The binder, a nanobody, covered a patch of Methylophaga dihydrofolate reductase where helices and loops brought leucine, isoleucine and phenylalanine side chains together, bordered by arginines, acidic residues and a histidine. All structures and outcomes described here were predicted by computation, and none was measured.

Target sequence: MLSIIVAMDESGLIGRDNDLPWHLSADLQFFRKTTMGKPLIMGRHTHESIGRALPGRRNIVISHQSDYQPATGCELATSVDAALAMCEGGEEIMLMGGASLYAQCLSLADKLYLTRVKATLEGDTWFPAINWENWQRQSQQCHPADERNAYPYCFEVYQRVNSAQQ

Starting binder sequence: EVQLVESGGGLVQPGGSLRLSCAASGFSLSMYDTAWYRQAPGKGRELVAGIEVGSNTKYADSVKGRFTISRDNAKNTLYLQMNSLRPEDTAVYYCAAAMRFERSEGDDYKYWGQGTLVTVSS

A model of the two together, with the target as the first chain:
Amino acid sequence: MLSIIVAMDESGLIGRDNDLPWHLSADLQFFRKTTMGKPLIMGRHTHESIGRALPGRRNIVISHQSDYQPATGCELATSVDAALAMCEGGEEIMLMGGASLYAQCLSLADKLYLTRVKATLEGDTWFPAINWENWQRQSQQCHPADERNAYPYCFEVYQRVNSAQQ
Amino acid sequence: EVQLVESGGGLVQPGGSLRLSCAASGFSLSMYDTAWYRQAPGKGRELVAGIEVGSNTKYADSVKGRFTISRDNAKNTLYLQMNSLRPEDTAVYYCAAAMRFERSEGDDYKYWGQGTLVTVSS
């Protein structure tokens, strides 16, 4: 089972200058809590920006370069399909980005953990267009802005509508 | 390997200015919460200024209005501009970093440079 975890603003913006265009401490805690103990899949650029394995989770780095050596404690997969094959059946596999990996995997994902940032901001990187007919919202928890969260935000969980129909 | 290297310390007269630099390698500063700490002789380390993911900044009360923390993501470098320096600012200054996905508010920074000495005296 493949899940995507992502935060975006009202326009689908996910980044600006290799950084987030917002400060939301609650979203960082949501990411940690939601992914802990689960396999993580990430692109090579995202991995290199972090510079090490994220603790408590199996870290799988996607690179087409078969001799790429990720940081100690990480595993290499040469494709998304290879990364999925490395995981046991019944596991929830978490995709954390970046942008090109989101675009590749959106059609494959079974579940979406979405943080909606209630703002429209300037930036340079967007999440791919989502066909919402394929998704059913399972939960929503909304919060106001506060001292540690610059904008109002909602944590939402979506499940893909039965793939036998689509 | 995650590494932080400070530079720019030195001897300066009271009222003077210095700019400290912290060069990061093995990771991108944009993915980490970063800070400057200082330690005067015989005292514990104290927070001077921090900059978190999304450019949120914090300052110790003793340096507000005199010091400015900044970050250049393209150069992967953290800065501390120190103006109107006083003798009590004399300390070893350390650059520190913590992974943004693993840090709870109030958690200690896990990565530290070796420090750069700032001496403010006549």

Numbering is sequential along each chain and follows no antibody scheme. In the starting binder, CDR1 held target Ser49 and Ile50 through Ser28, Met31 and Tyr32, while CDR2 lay against target Leu20 and His23. From CDR3, Met99, Arg100 and Phe101 covered the hydrophobic patch, and Glu102 paired with target Arg32 and Arg57. The binder's framework Arg71 formed a salt bridge with target Asp19.

## Candidate 1

With p.Met99Leu/p.Arg100Leu/p.Phe101Trp, predicted binding was essentially unchanged, and the start remained the running best. Binder Leu99 and Trp101 both reached target Ile50, but Trp101 left target Leu28 and binder Leu100 left target Leu20. Elsewhere a hydrogen bond appeared and a salt bridge disappeared, so gains and losses may have cancelled.

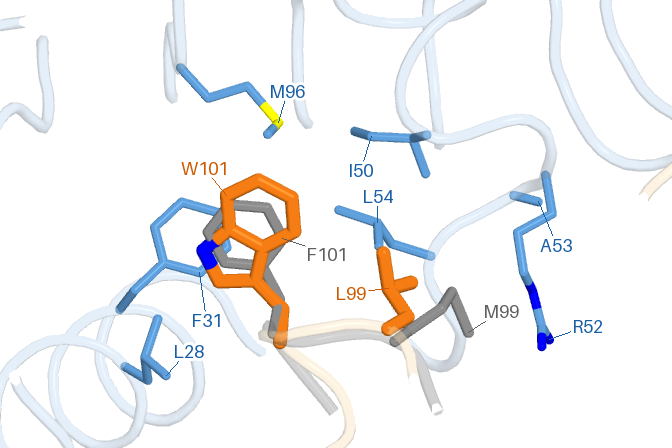
Changes p.Phe101Trp/p.Met99Leu near target Phe31, Ile50 and Leu54, with old side chains gray, new ones orange and target residues blue. These views use one predicted model apiece and draw its polar contacts as dashes; some don't hold up in repeat predictions, and the text doesn't count them.

## Candidate 2

The changes p.Glu52Asp/p.Asn56Tyr were predicted to weaken binding. Both original binder residues had rested against target His23, with Glu52 hydrogen bonding to it. A shorter aspartate might not reach that ring, but the candidate could not be placed reliably, and neither change was tested alone.

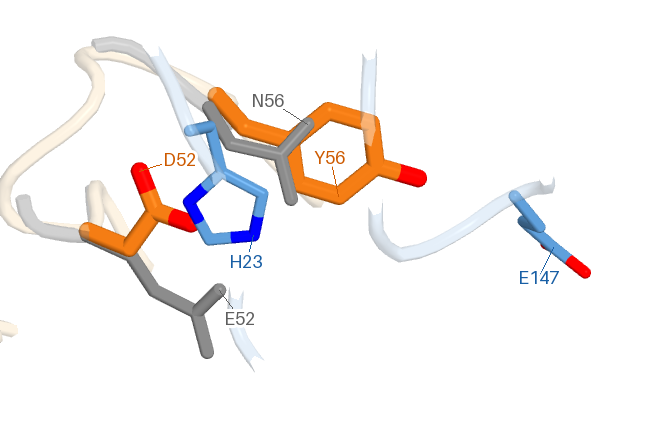
Changes p.Asn56Tyr/p.Glu52Asp, overlaid on the earlier design's pose, near target His23 and Glu147.

## Candidate 3

Predicted binding was greatly reduced by p.Ser28Leu/p.Tyr32Asp. Binder Ser28 had hydrogen bonded to target Ser49, and binder Tyr32 to the backbone of target Ile50, against which it also packed. No dependable complex emerged, though removing both hydroxyls and an aromatic ring plausibly loosened CDR1.

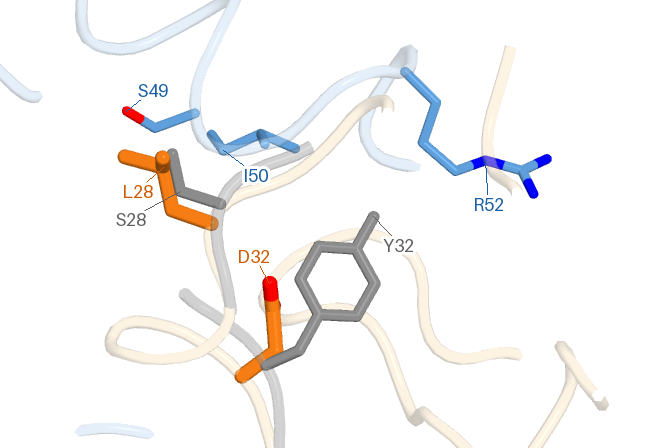
Changes p.Ser28Leu/p.Tyr32Asp beside target Ser49, Ile50 and Arg52.

## Candidate 4

The pair p.Phe27Lys/p.Arg100Ile came out far behind in the prediction. Binder Phe27 had only grazed target residues Glu48 to Gly51, while binder Arg100 had lain on target Leu20 and Leu28. The new binding mode was uncertain. The phenylalanine may have supported the shape of CDR1, although its effect was not isolated.

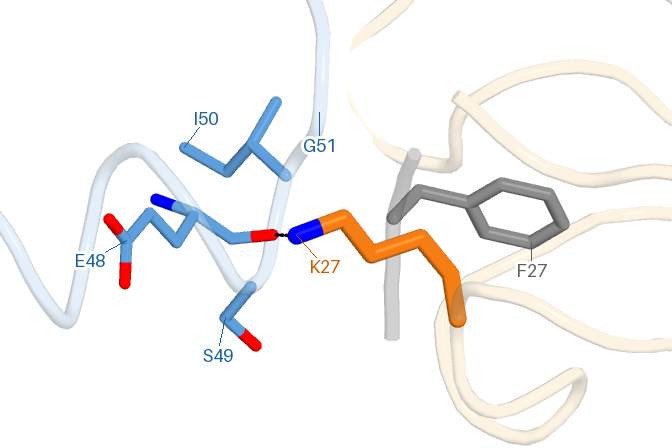
Change p.Phe27Lys near target Glu48, Ser49, Ile50 and Gly51.

## Candidate 5

On its own, p.Phe101Ile was predicted to weaken binding sharply. Binder Phe101 had nestled among target Leu28, Phe31, Leu54 and Met96. The starting design may have relied on that broad contact, but there was no trustworthy structure to show what isoleucine did instead.

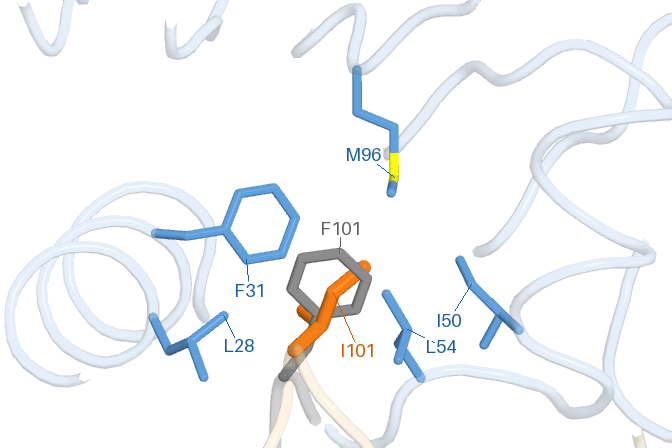
Change p.Phe101Ile among target Leu28, Phe31, Leu54 and Met96.

## Candidate 6

Predicted binding improved with p.Asn56Arg/p.Met99Leu/p.Lys110Glu, which became the running best. Binder Arg56 traded contact with target His23 for a salt bridge to target Glu147 and a hydrogen bond to its backbone. Binder Leu99 kept target Arg52 and exchanged target Leu54 for Ile50.

Where binder Lys110 had lacked a stable partner, Glu110 paired with target Arg52, which lost its hydrogen bond to binder Tyr111. Better charge matching is a reasonable explanation, though the credit belongs to the set.

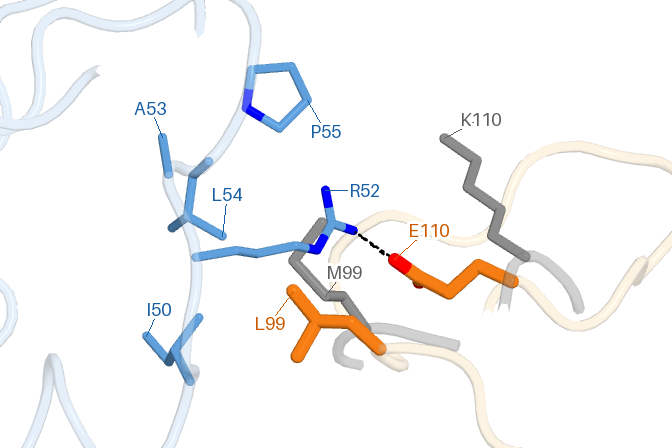
Changes p.Met99Leu/p.Lys110Glu near target Ile50, Arg52 and Leu54.

## Candidate 7

Adding p.Ser28Gln/p.Arg100Ile/p.Arg103Glu left predicted binding about level, and the changes were not kept. Binder Gln28 retained the backbone hydrogen bond with target Ser49 but lost the side-chain one, and binder Ile100 still touched target Leu28. A new salt bridge from binder Glu103 to target Arg32 may have offset the loss.

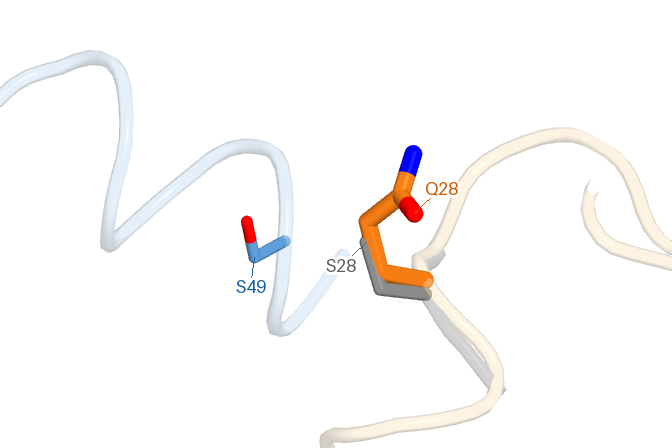
Change p.Ser28Gln beside target Ser49.

## Candidate 8

The change p.Gly26Asn came out about even in the prediction and was not carried forward. Either residue at this binder position merely brushed target Glu48 and Gly51, which suggests that it sat too far out to contribute much.

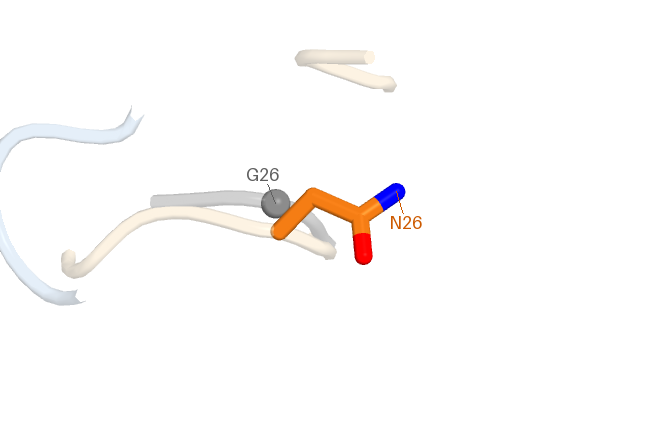
Change p.Gly26Asn, with no target residue near enough to draw.

## Candidate 9

With p.Ser28Met/p.Glu52Val/p.Leu99His, predicted binding fell steeply. The binder lost the Ser28 hydroxyl that had bonded to target Ser49, and a polar ring replaced its leucine against target Ile50 and Arg52. Either could have mattered, whereas binder Glu52 had by then hardly touched target His23. The new complex was too uncertain to interpret.

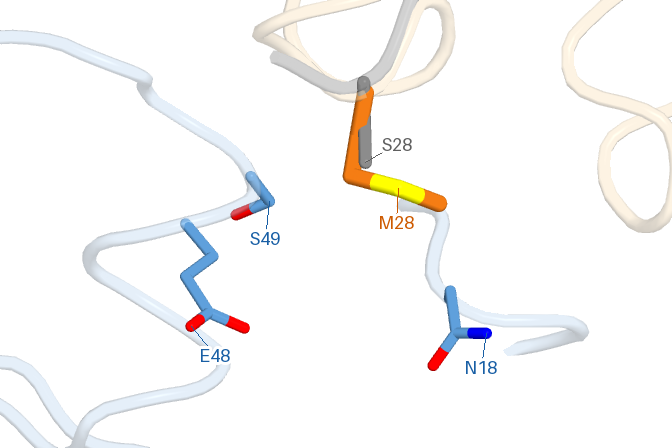
Change p.Ser28Met near target Asn18, Glu48 and Ser49.

## Candidate 10

The single change p.Met31Thr came out far behind the running best in the prediction. Binder Met31 had packed against target Ser49 and Ile50. Short, branched and more polar, threonine probably could not fill the same space, although no reliable placement was available to check this.

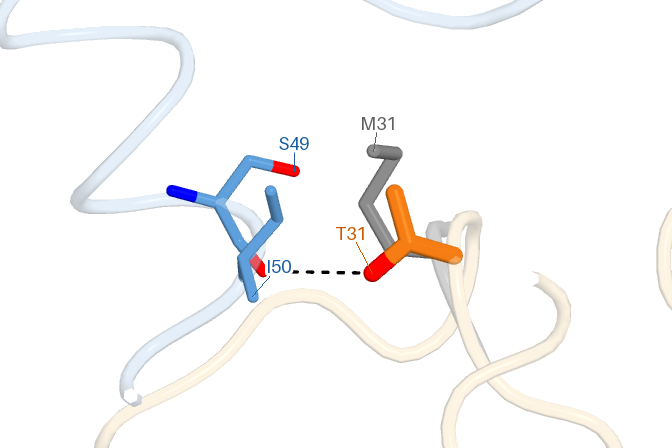
Change p.Met31Thr beside target Ser49 and Ile50.

## Candidate 11

Together, p.Phe101Ile/p.Ser104Thr were predicted to strengthen binding, and both joined the running best. Binder Ile101 lay against target Phe31 and Leu54, whereas Phe101 had most recently touched target Leu28 and Phe31. Binder Thr104 just reached target Arg32.

The same isoleucine had fared very poorly in candidate 5. Its value therefore appeared to depend on Thr104, the changes from candidate 6, or both; the contacts did not settle which.

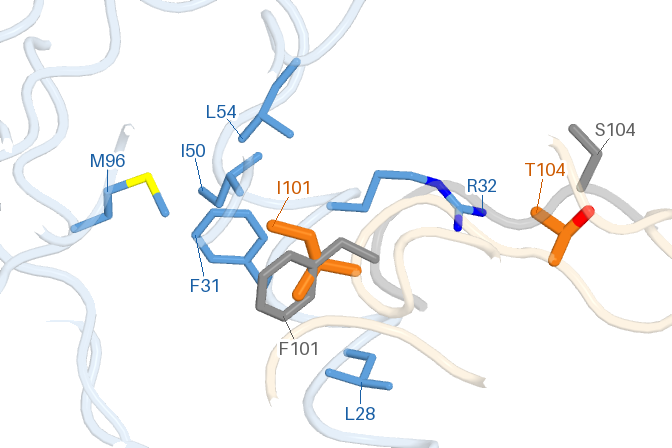
Changes p.Phe101Ile/p.Ser104Thr near target Leu28, Phe31, Arg32 and Leu54.

## Candidate 12

The set p.Ser28Phe/p.Ser30Leu/p.Arg56Trp greatly reduced predicted binding. Binder Phe28 and Leu30 still touched the target, but the serines' side-chain hydrogen bonds to target Ser49 and the Asn18 backbone were gone. Binder Met31 also slipped off target Ile50, while binder Trp56 stayed on target His23. Hydrophobic bulk seemed a poor substitute for small hydroxyls along this polar edge.

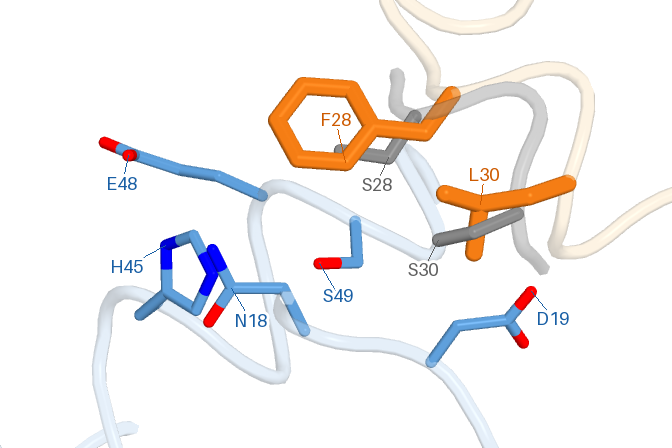
Changes p.Ser28Phe/p.Ser30Leu near target Asn18, Asp19, His45 and Ser49.

## Candidate 13

For p.Phe27Thr/p.Ser28Gln/p.Arg103Gln, the prediction was much weaker binding. Binder Thr27 gained hydrogen bonds to the backbone of target Ser49 and Ile50, but binder Gln28 lacked the serine's side-chain bond. Binder Gln103 lost a faint contact with target Arg32, and binder Arg100 left target Leu20. These shifts hardly explain so large a drop, which may again reflect a structural role for binder Phe27.

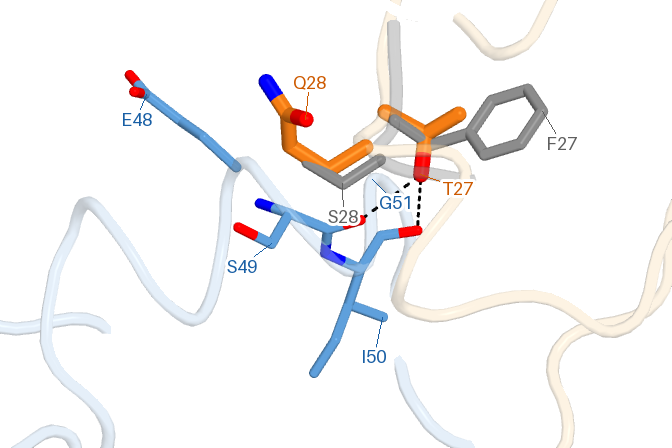
Changes p.Phe27Thr/p.Ser28Gln along target Glu48 to Gly51.

## Candidate 14

Predicted binding dropped heavily with p.Phe27Asn/p.Ser30His. Binder Ser30 had bonded to the backbone of target Asn18 and touched target Asp19, a fit that a bulkier histidine might not allow. Removing the binder's Phe27 ring could equally have been responsible, and the candidate found no convincing position on the target.

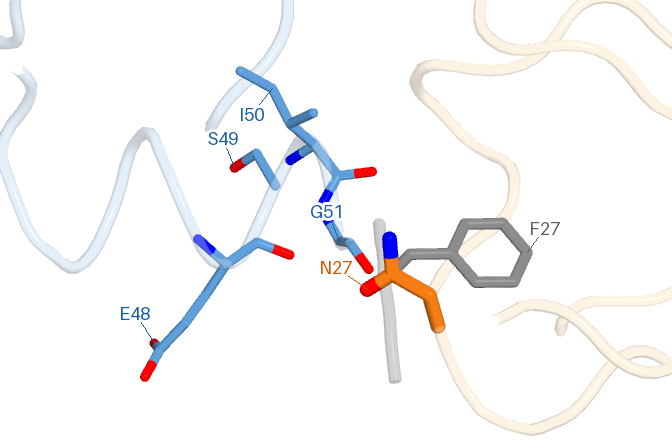
Change p.Phe27Asn along target Glu48 to Gly51.

## Candidate 15

The aromatic set p.Met31Tyr/p.Arg100Tyr/p.Glu110Trp came out behind in the prediction. Both binder tyrosines preserved the earlier packing, and Tyr100 added target His23. However, binder Trp110 could only lean on target Arg52 where glutamate had formed a salt bridge, and binder Ser28 lost its side-chain bond to target Ser49. The extra packing apparently did not repay these polar losses.

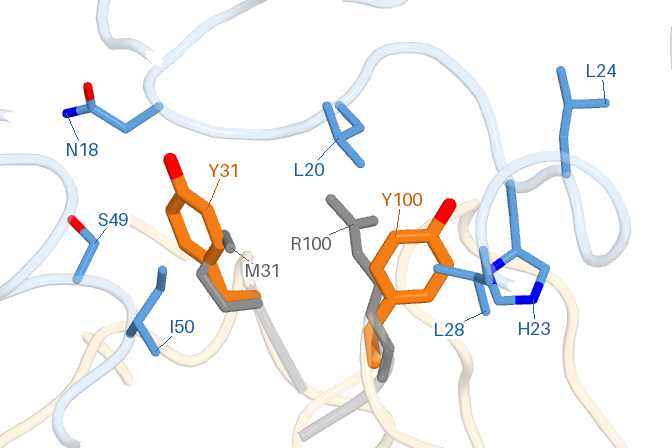
Changes p.Arg100Tyr/p.Met31Tyr near target Leu20, His23, Leu28, Ser49 and Ile50.

## Candidate 16

After p.Arg100Ile/p.Glu110Asp, predicted binding was about unchanged, so the running best stood. Binder Asp110 preserved the salt bridge with target Arg52, suggesting that charge mattered more than length there. Binder Ile100 kept target Leu28 but not Leu20. Some CDR1 and CDR2 contacts lapsed, while binder Ile101 gained target Ile50.

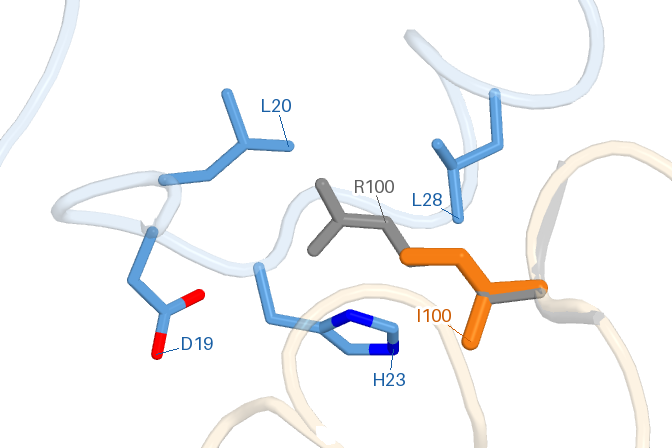
Change p.Arg100Ile near target Asp19, Leu20, His23 and Leu28.

## Candidate 17

The change p.Val53His came out ahead in the prediction and entered the running best. Binder Val53 had offered only a backbone hydrogen bond to target His23. His53 packed against target Leu20, His23 and Leu28 and bonded to the backbone of target Leu24, while binder Arg100 gained a salt bridge with target Asp19. A ring that can both pack and hydrogen bond probably suited this mixture of leucines and exposed backbone.

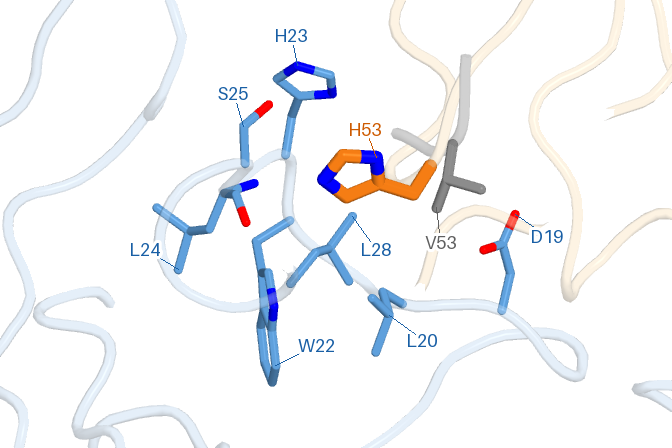
Change p.Val53His among target Leu20, His23, Leu24 and Leu28.

## The best design and what the target favors

Candidate 17 was the best overall, with predicted binding far better than that of the start. It carried p.Val53His/p.Asn56Arg/p.Met99Leu/p.Phe101Ile/p.Ser104Thr/p.Lys110Glu.

Final binder sequence: EVQLVESGGGLVQPGGSLRLSCAASGFSLSMYDTAWYRQAPGKGRELVAGIEHGSRTKYADSVKGRFTISRDNAKNTLYLQMNSLRPEDTAVYYCAAALRIERTEGDDYEYWGQGTLVTVSS

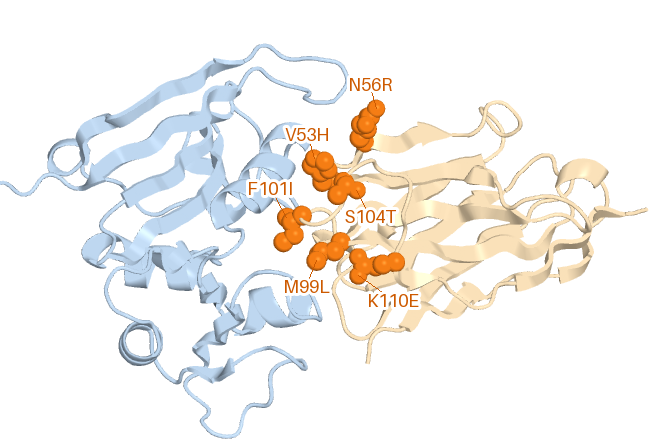
The whole final complex, with the target pale blue, the binder pale orange and side chains that differ from the start as orange spheres.

The predictions favored a binder that kept its CDR1: small hydroxyls at positions 28 and 30 for target Ser49 and Asn18, Met31 and Tyr32 against target Ile50, and probably Phe27 as support. In CDR2 they favored histidine at 53, the only gain traced to a single change, in a design that also had Arg56 on target His23.

In CDR3, they favored hydrophobic side chains at 99 and 101 over target Ile50, Phe31 and Leu54, with the best choice at 101 depending on the rest of the binder. Acids at binder positions 102 and 110 matched target Arg32, Arg57 and Arg52, while binder Arg71 and Arg100 met target Asp19. Binder position 100 also accepted leucine or isoleucine in some combinations.

The predictions argued against threonine at binder position 31. Less certainly, because those changes came in groups, they also argued against replacing Phe27, putting bulky hydrophobic residues at 28 and 30, or giving up the acid at 110.